# Nanobody substitutions against a Pseudonocardia DUF6841 protein

The target is a DUF6841 domain-containing protein from an unclassified Pseudonocardia.

Target sequence, possibly a single domain: MGSSTASTPVGEIERSVLATYATYLADFQRFDPDATAGHFVAPLCRVSKGDPGTFATDTEIRAWLAATWEGMAARRYGGASTTSRTVTVLDPRTVLLRARGTRHDLSGAPLEDFDVLYLLVRTDDRDPWRIAVVTSVDPAGVT

Starting nanobody, numbered sequentially along the chain: QVQLQESGGGLVQAGGSLRLSCAASGNTYGLNALGWYRQAPGKEREFVAAISYNGITFYADSVKGRFTISRDNAKNTVYLQMNSLKPEDTAVYYCASIVYGYWGQGTQVTVSS

Modelled complex:
């Protein structure tokens, strides 16, 4: 499959981003470190409620994932229910995805709401999407 | 937030050993992955090692086999055992919270030939 010079329809980009997000969620929910880390670029910028951090290498991303999953396991994390996904296509290689929902424990009880914004990028129209920025936001603080 | 205080730096001959300590306190999530970065004069800060709360370890390639990270969760203290030290290990070593990107004031390690 060769390089294309034609423009890519917005709907194709949106579908490919949502397919990538579904795969990322599945890999994350299996706690698969190799598959999950592959969804990110290094360097990765992560912002959590205004607290920025960067992970210059794949090894740092994997350390962050391990910490995150150990915290989720301690809370008996059982999965998430996504209530909305909003895709904003900026260009054929740059997309914003905002995902909202609720995380639940193994018994199905709610643990917390989430509202996460992802900046996804790719270098070629055939390359997989990867996350370059991830930020969690708190919409309850804005009326 | 987290607070991080390093100790144990100093001057050592090549081939020698040092043990760094980091006393950590604060937000539970910020303590889940603790580690070490280092910065030599004129270079960017670089990752050295990290350890998760449950003891999963991560190392930069340049230190694998020579450095060992460990933690004592009862004391919220992380250790870096540095063996077979080389002059290129000379740097300021910073304890860090990996998940937040916070680090302490640093402790100087100098390895003479």
């Amino acid at each position: 499959m060769g390089s294309s010079t034609a423009s890519t329809p917005v709907g194709e980009i949106e579908r490919s981003v949502l397919a990538t997000y579904a795969t990322y969620l599945a890999d994350f929910q299996r706690f698969d470190p190799d598959a999950t880390a592959g969804h990110f670029v290094a360097p990765l910028c992560r912002v959590s409620k205004g607290d920025p951090g960067t992970f210059a290498t794949d090894t740092e991303i994997r350390a962050w994932l391990a910490a995150t999953w150990e915290g989720m396991a301690a809370r008996r994390y059982g999965g998430a229910s996504t209530t909305s996904r909003t895709v904003t296509v900026l260009d054929p290689r740059t997309v914003l995805l905002r995902a909202r929902g609720t995380r639940h424990d193994l018994s199905g009880a709610p643990l917390e709401d989430f509202d996460v914004l992802y900046l996804l990028v790719r270098t070629d129209d055939r390359d997989p999407w990867r996350i370059a920025v991830v930020t969690s936001v708190d919409p309850a603080g804005v009326t | 937030q987290v607070q991080l205080q390093e100790s144990g730096g100093g001057l050592v001959q090549a081939g020698g050993s040092l043990r760094l300590s980091c006393a950590a306190s604060g937000n539970t999530y910020g303590l889940n992955a603790l580690g070490w970065y280092r910065q030599a004069p004129g270079k960017e800060r670089e990752f050295v090692a990290a350890i998760s709360y449950n003891g999963i370890t991560f190392y930069a390639d340049s230190v694998k086999g020579r450095f060992t990270i460990s933690r004592d969760n009862a004391k919220n203290t992380v250790y870096l055992q540095m063996n077979s030290l080389k002059p290129e290990d000379t740097a300021v070593y910073y304890c860090a919270s990996i998940v937040y990107g916070y680090w302490g004031q640093g402790t100087q390690v100098t390895v003479s030939s």

All structures and effects described here are predicted, and none comes from a binding measurement.

## 1. F58Y+V99S

Relative to the starting nanobody, F58Y+V99S is predicted to diminish binding sharply. In CDR2, Y58 covers the same helical target residues as F58: T59, R62, A63 and A66. In CDR3, S99 keeps the backbone hydrogen bond to target R46 but loses valine's packing against target W64. Binder Y29 also loses its hydrogen bond to target T68. The lost contacts or the added hydroxyl at 58 could be responsible. The start remains the working design.

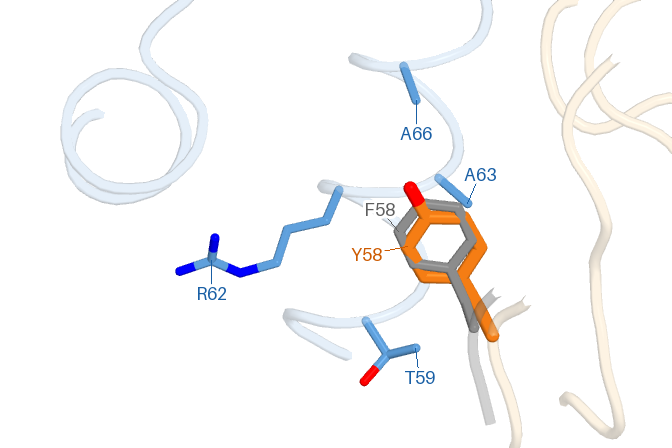
F58Y beside target T59, R62, A63 and A66, with the old side chain gray, the new one orange and the target blue. These views use one predicted model apiece and draw its polar contacts as dashes; some don't hold up in repeat predictions, and the text doesn't count them.

## 2. S52T+N54R

S52T+N54R, in CDR2, is predicted to boost binding and becomes the working design. T52 retains serine's hydrogen bond to target E70 and adds packing against E70 and A66, plausibly through its extra methyl. R54 repeats asparagine's backbone hydrogen bond and packing with E70, and may add favorable charge. The gain comes despite the loss of binder Y29's bond to target T68 and binder N32's packing on target A67.

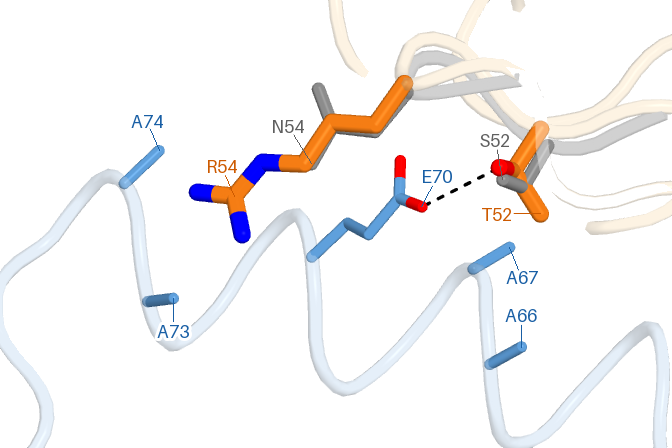
S52T+N54R with target A66, A67, E70, A73 and A74.

## 3. A33F+R54E

A large drop in binding is predicted for A33F+R54E, and the mutant has no reliable pose. A33, in CDR1, only grazes target A67, where a phenyl ring may not fit. E54 would put a negative charge next to target E70. Either could be the problem, and neither substitution is kept.

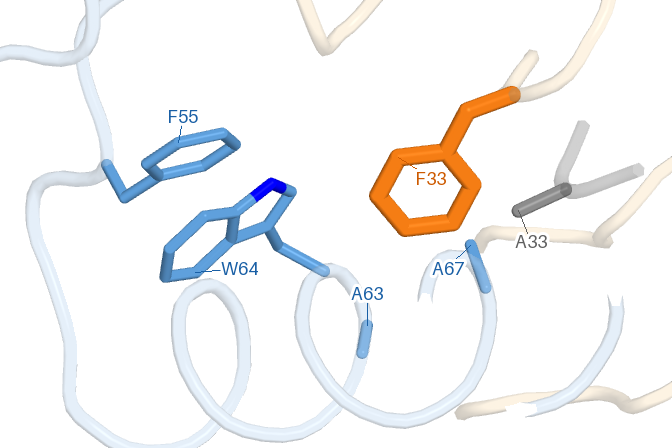
A33F with target F55, A63, W64 and A67.

## 4. F58M+Y102F

F58M+Y102F is also predicted to diminish binding greatly, with no dependable placement on the target. Flexible methionine may be a poor substitute for the flat ring lying across target T59, R62, A63 and A66. Y102 in CDR3 loses its hydroxyl, but it now has only marginal contact with target D51, so position 58 is the stronger suspect. The pair is dropped.

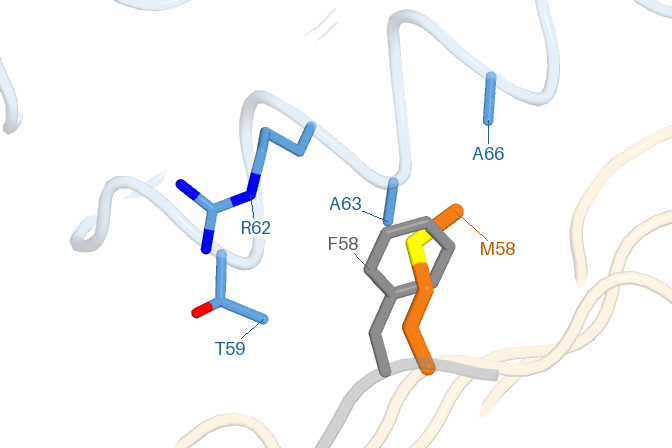
F58M against target T59, R62, A63 and A66.

## 5. Y29P+N32H

With Y29P+N32H in CDR1, predicted binding is essentially unchanged. In the working design, Y29 brushes target R75, and N32 brushes target A67, E70 and G71. Neither replacement makes a lasting contact, which suggests that these light touches contribute little. The working design stands.

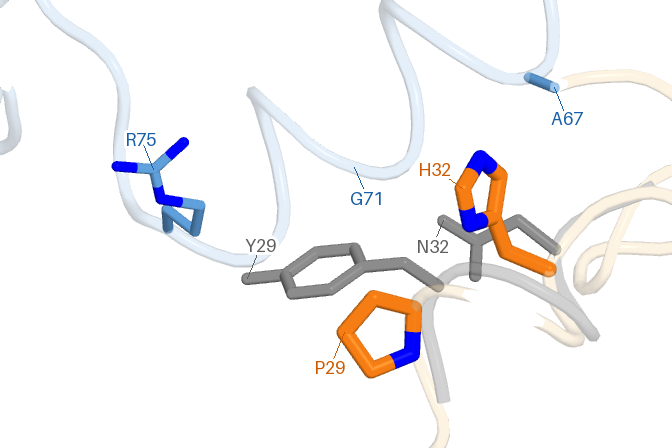
Y29P+N32H near target A67, G71 and R75.

## 6. F58S+I98V

F58S+I98V is predicted to diminish binding severely and is discarded. Both side chains shrink: serine removes the ring covering the target helix from T59 to A66, and valine shortens a CDR3 residue that packs against target W64. No trustworthy pose emerges, perhaps because too much nonpolar contact is gone.

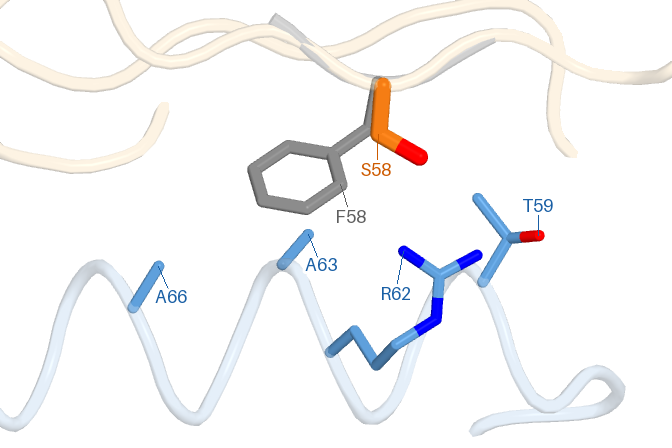
F58S laid onto the earlier design's pose, with target T59, R62, A63 and A66.

## 7. Y53L+Y100F

Predicted binding holds steady with Y53L+Y100F. Position 53 in CDR2 hydrogen-bonds to target E70 through its backbone, which leucine supplies as well as tyrosine. In CDR3, F100 skims target R46 as Y100 did, and also target P52. Neither tyrosine seems essential, and the mutant is not adopted.

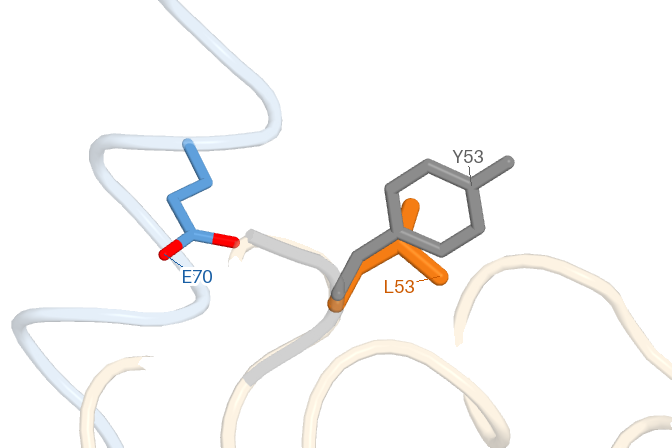
Y53L beside target E70.

## 8. Y29E+I98L

Y29E+I98L makes no appreciable difference to predicted binding. E29 gives up tyrosine's faint contact with target R75. L98 trades isoleucine's packing on target W64 for glancing contacts with target R46, F55, E60 and A63. Position 98 therefore seems to tolerate a differently branched side chain of the same size. The working design is retained.

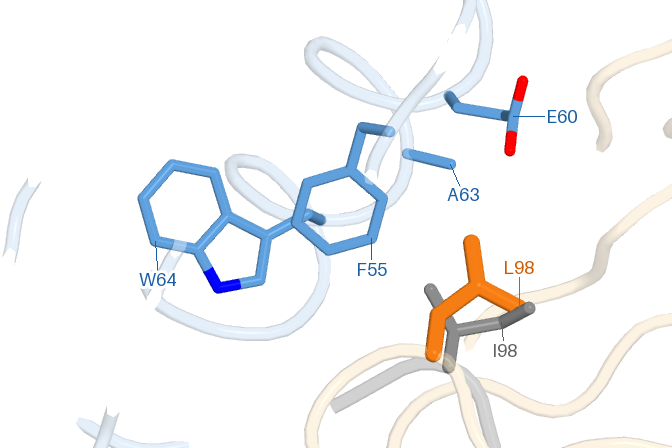
I98L among target F55, E60, A63 and W64.

## 9. T52R+V99F

T52R+V99F is predicted to diminish binding drastically, leaving the pose uncertain. Arginine could in principle pair with target E70, but it is much longer than the threonine tucked against target A66 and E70. Phenylalanine adds bulk where the binder backbone bonds to target R46. Crowding at either site is plausible, and neither change carries forward.

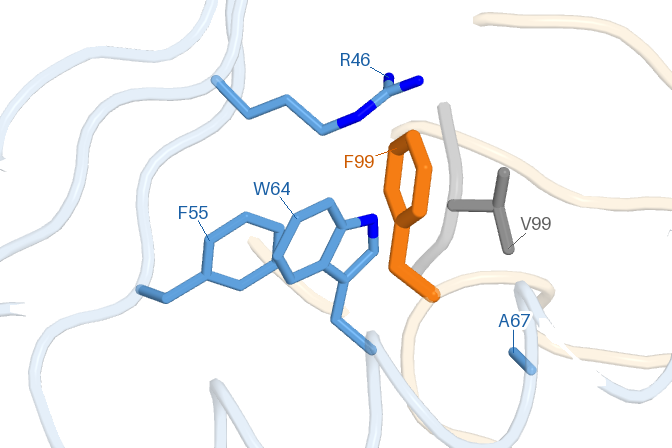
V99F with target R46, F55, W64 and A67.

## 10. Y53R+I56E

The CDR2 mutant Y53R+I56E is predicted to leave binding about where it is. R53 preserves the backbone hydrogen bond to target E70. I56 only grazes E70, and E56 brings a like charge close to it. That repulsion may be mild, or the new arginine may offset it. The working design stays.

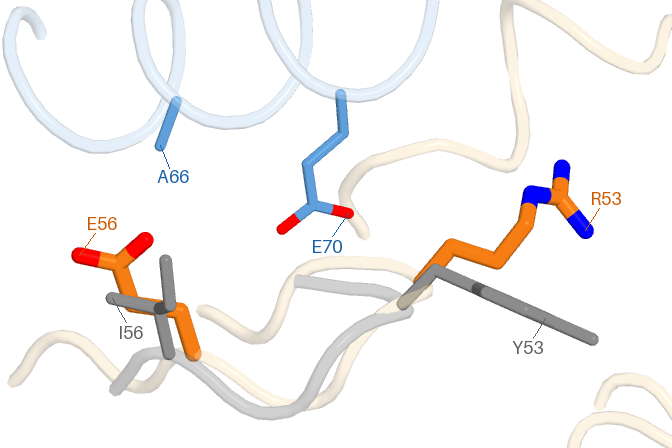
Y53R+I56E near target A66 and E70.

## 11. R54K+F58E

For R54K+F58E, the prediction is a steep loss of binding, with no credible pose. Lysine conserves the positive charge near target E70. Glutamate is the more radical change, putting a carboxylate where a ring rests on a patch that includes target A63 and A66. It is the likelier cause, even with target R62 nearby. The mutant is set aside.

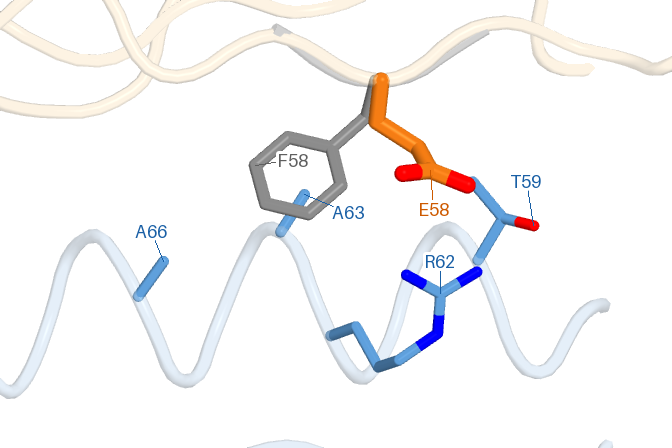
F58E laid onto the earlier design's pose, with target T59, R62, A63 and A66.

## 12. R54W+I56V

R54W+I56V has little effect on predicted binding and is not kept. W54 maintains the backbone hydrogen bond and packing with target E70 and also reaches target A73. V56 touches E70 as lightly as isoleucine does. Positive charge at 54 thus appears dispensable, which points toward T52 as the source of the gain in mutant 2.

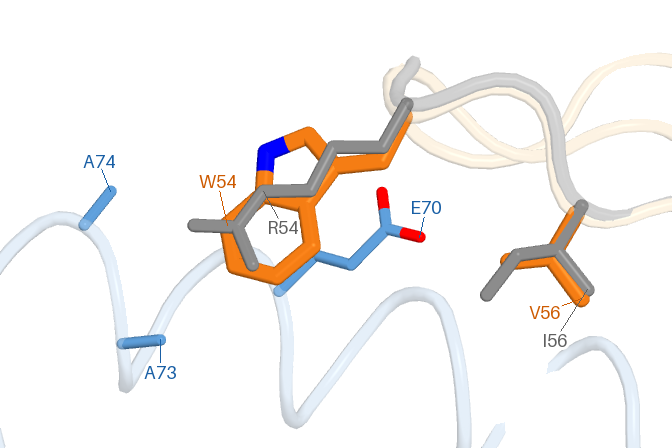
R54W+I56V with target E70, A73 and A74.

## 13. Y53R+V99N

Combining Y53R+V99N is predicted to boost binding, making this the new working design. R53 keeps the backbone bond to target E70. N99 keeps the backbone bond to target R46 and restores packing against target W64, which V99 no longer makes in the previous working design. Binder N32 and A33 now pack on target A67, and binder I98 on target A63, suggesting a closer fit along the helix.

Y53R brings no gain in mutant 10, which hints that N99 matters here. However, E56 could have masked a benefit there, so the credit belongs to the pair.

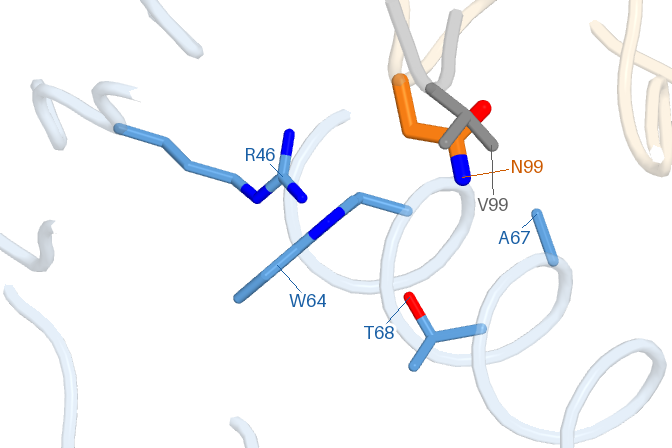
V99N with target R46, W64, A67 and T68.

## 14. T52S+N99L

T52S+N99L is predicted to diminish binding substantially. S52 still hydrogen-bonds to target E70 but no longer packs against it or A66, consistent with a role for threonine's methyl. L99 retains the bond to target R46 and packing on W64, and adds target A67, so its contacts do not explain the decline. Leucine may still carry a cost, and both T52 and N99 stay.

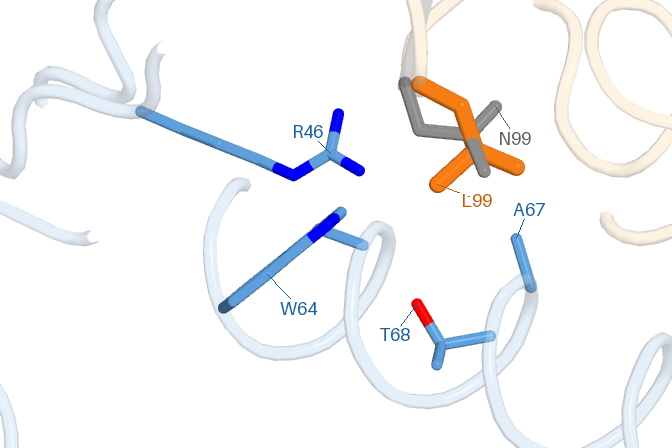
N99L with target R46, W64, A67 and T68.

## 15. T52R+R54Y

Binding is predicted to fall heavily with T52R+R54Y, which yields no convincing pose and is dropped. Both positions contact target E70 in the working design. Since 54 accommodates tryptophan in mutant 12, tyrosine is the less likely obstacle. Arginine at 52, shared with mutant 9, probably overfills the space beside target A66 and E70.

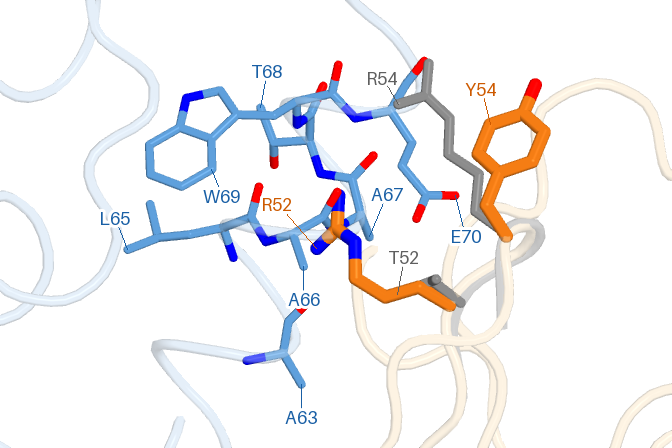
T52R+R54Y laid onto the earlier design's pose, with target A63, L65, A66, A67, T68, W69 and E70.

## 16. N32Y+R54S

N32Y+R54S is predicted to be roughly neutral for binding. Y32 extends asparagine's packing on target A67 and E70 to G71 and A74. S54 keeps the backbone bond to E70 and exchanges arginine's packing for a side-chain hydrogen bond. These changes may cancel, or each may matter little. The working design is unchanged.

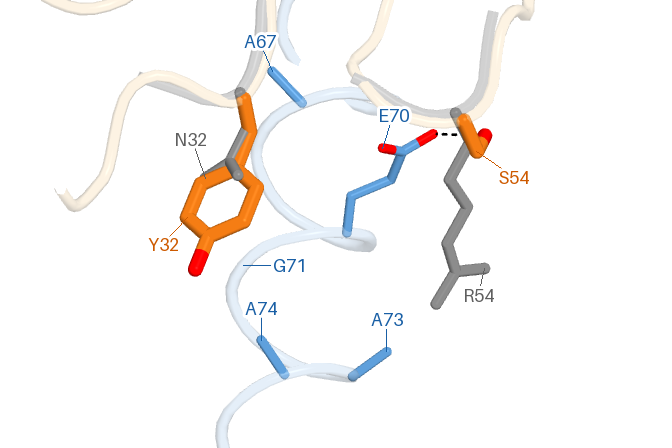
N32Y+R54S with target A67, E70, G71, A73 and A74.

## 17. F58D+Y59R

The CDR2 pair F58D+Y59R is predicted to diminish binding markedly, and no reliable complex results. Binder Y59 has only slight contact with target T59, whereas F58 spans target T59, R62, A63 and A66. Replacing that ring with a short, charged aspartate is the more probable cause. Neither substitution is retained.

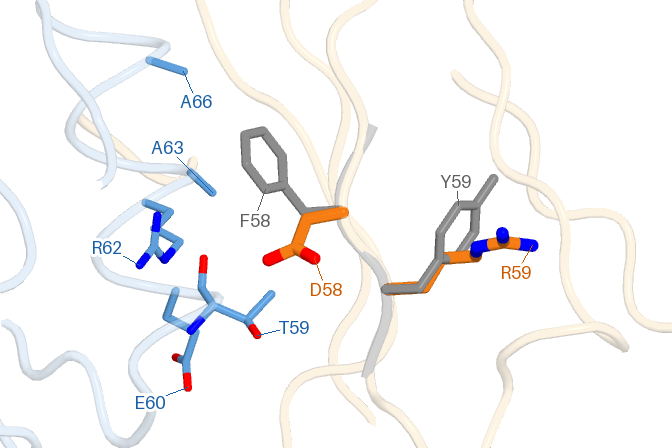
F58D+Y59R laid onto the earlier design's pose, with target T59, E60, R62, A63 and A66.

## What the target favors

The best design is mutant 13, carrying S52T+Y53R+N54R+V99N. It is predicted to bind far better than the start, and its interface is modelled with confidence.

Final sequence: QVQLQESGGGLVQAGGSLRLSCAASGNTYGLNALGWYRQAPGKEREFVAAITRRGITFYADSVKGRFTISRDNAKNTVYLQMNSLKPEDTAVYYCASINYGYWGQGTQVTVSS

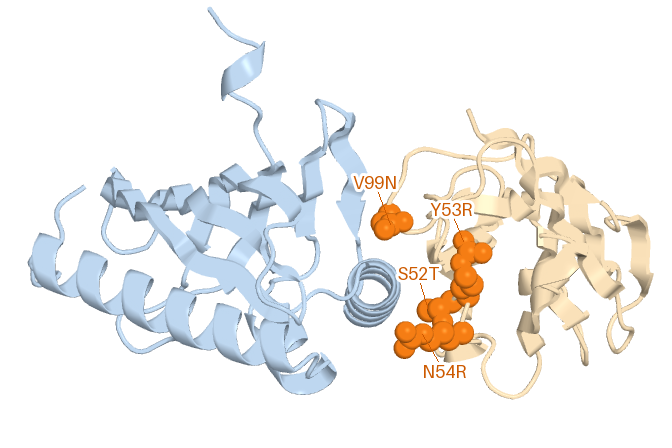
The final complex, with the target pale blue, the binder pale orange and side chains that differ from the start as orange spheres.

The predictions favor a close fit along the target helix from T59 to E70. At one end, binder framework residues Y37 and F47 pack on target E60, with Y37 also hydrogen-bonding to it and F47 contacting target T59. Neither is varied here. Beside them, phenylalanine is the preferred residue at binder 58. Every mutant replacing it fares much worse, even with tyrosine, although each also carries a second substitution.

At target E70, the predictions favor threonine at binder 52, which is compact and supplies both a hydrogen bond and packing. Binder 53 and 54 bond through their backbones and accept varied side chains. Near target A67, alanine is the safer choice at binder 33, while 32 is more permissive.

In CDR3, the favored arrangement is isoleucine at 98 against target A63 and W64, with leucine tolerated in an earlier design. Asparagine at 99 packs on W64 and bonds through its backbone to R46 on a target strand. Binder 29, 56 and 100 are peripheral, and the changes tried there give no predicted gain.

The predictions argue against replacing F58 or using arginine or serine at 52. With less certainty, they also disfavor phenylalanine at 33, glutamate at 54, and serine, leucine or phenylalanine at 99.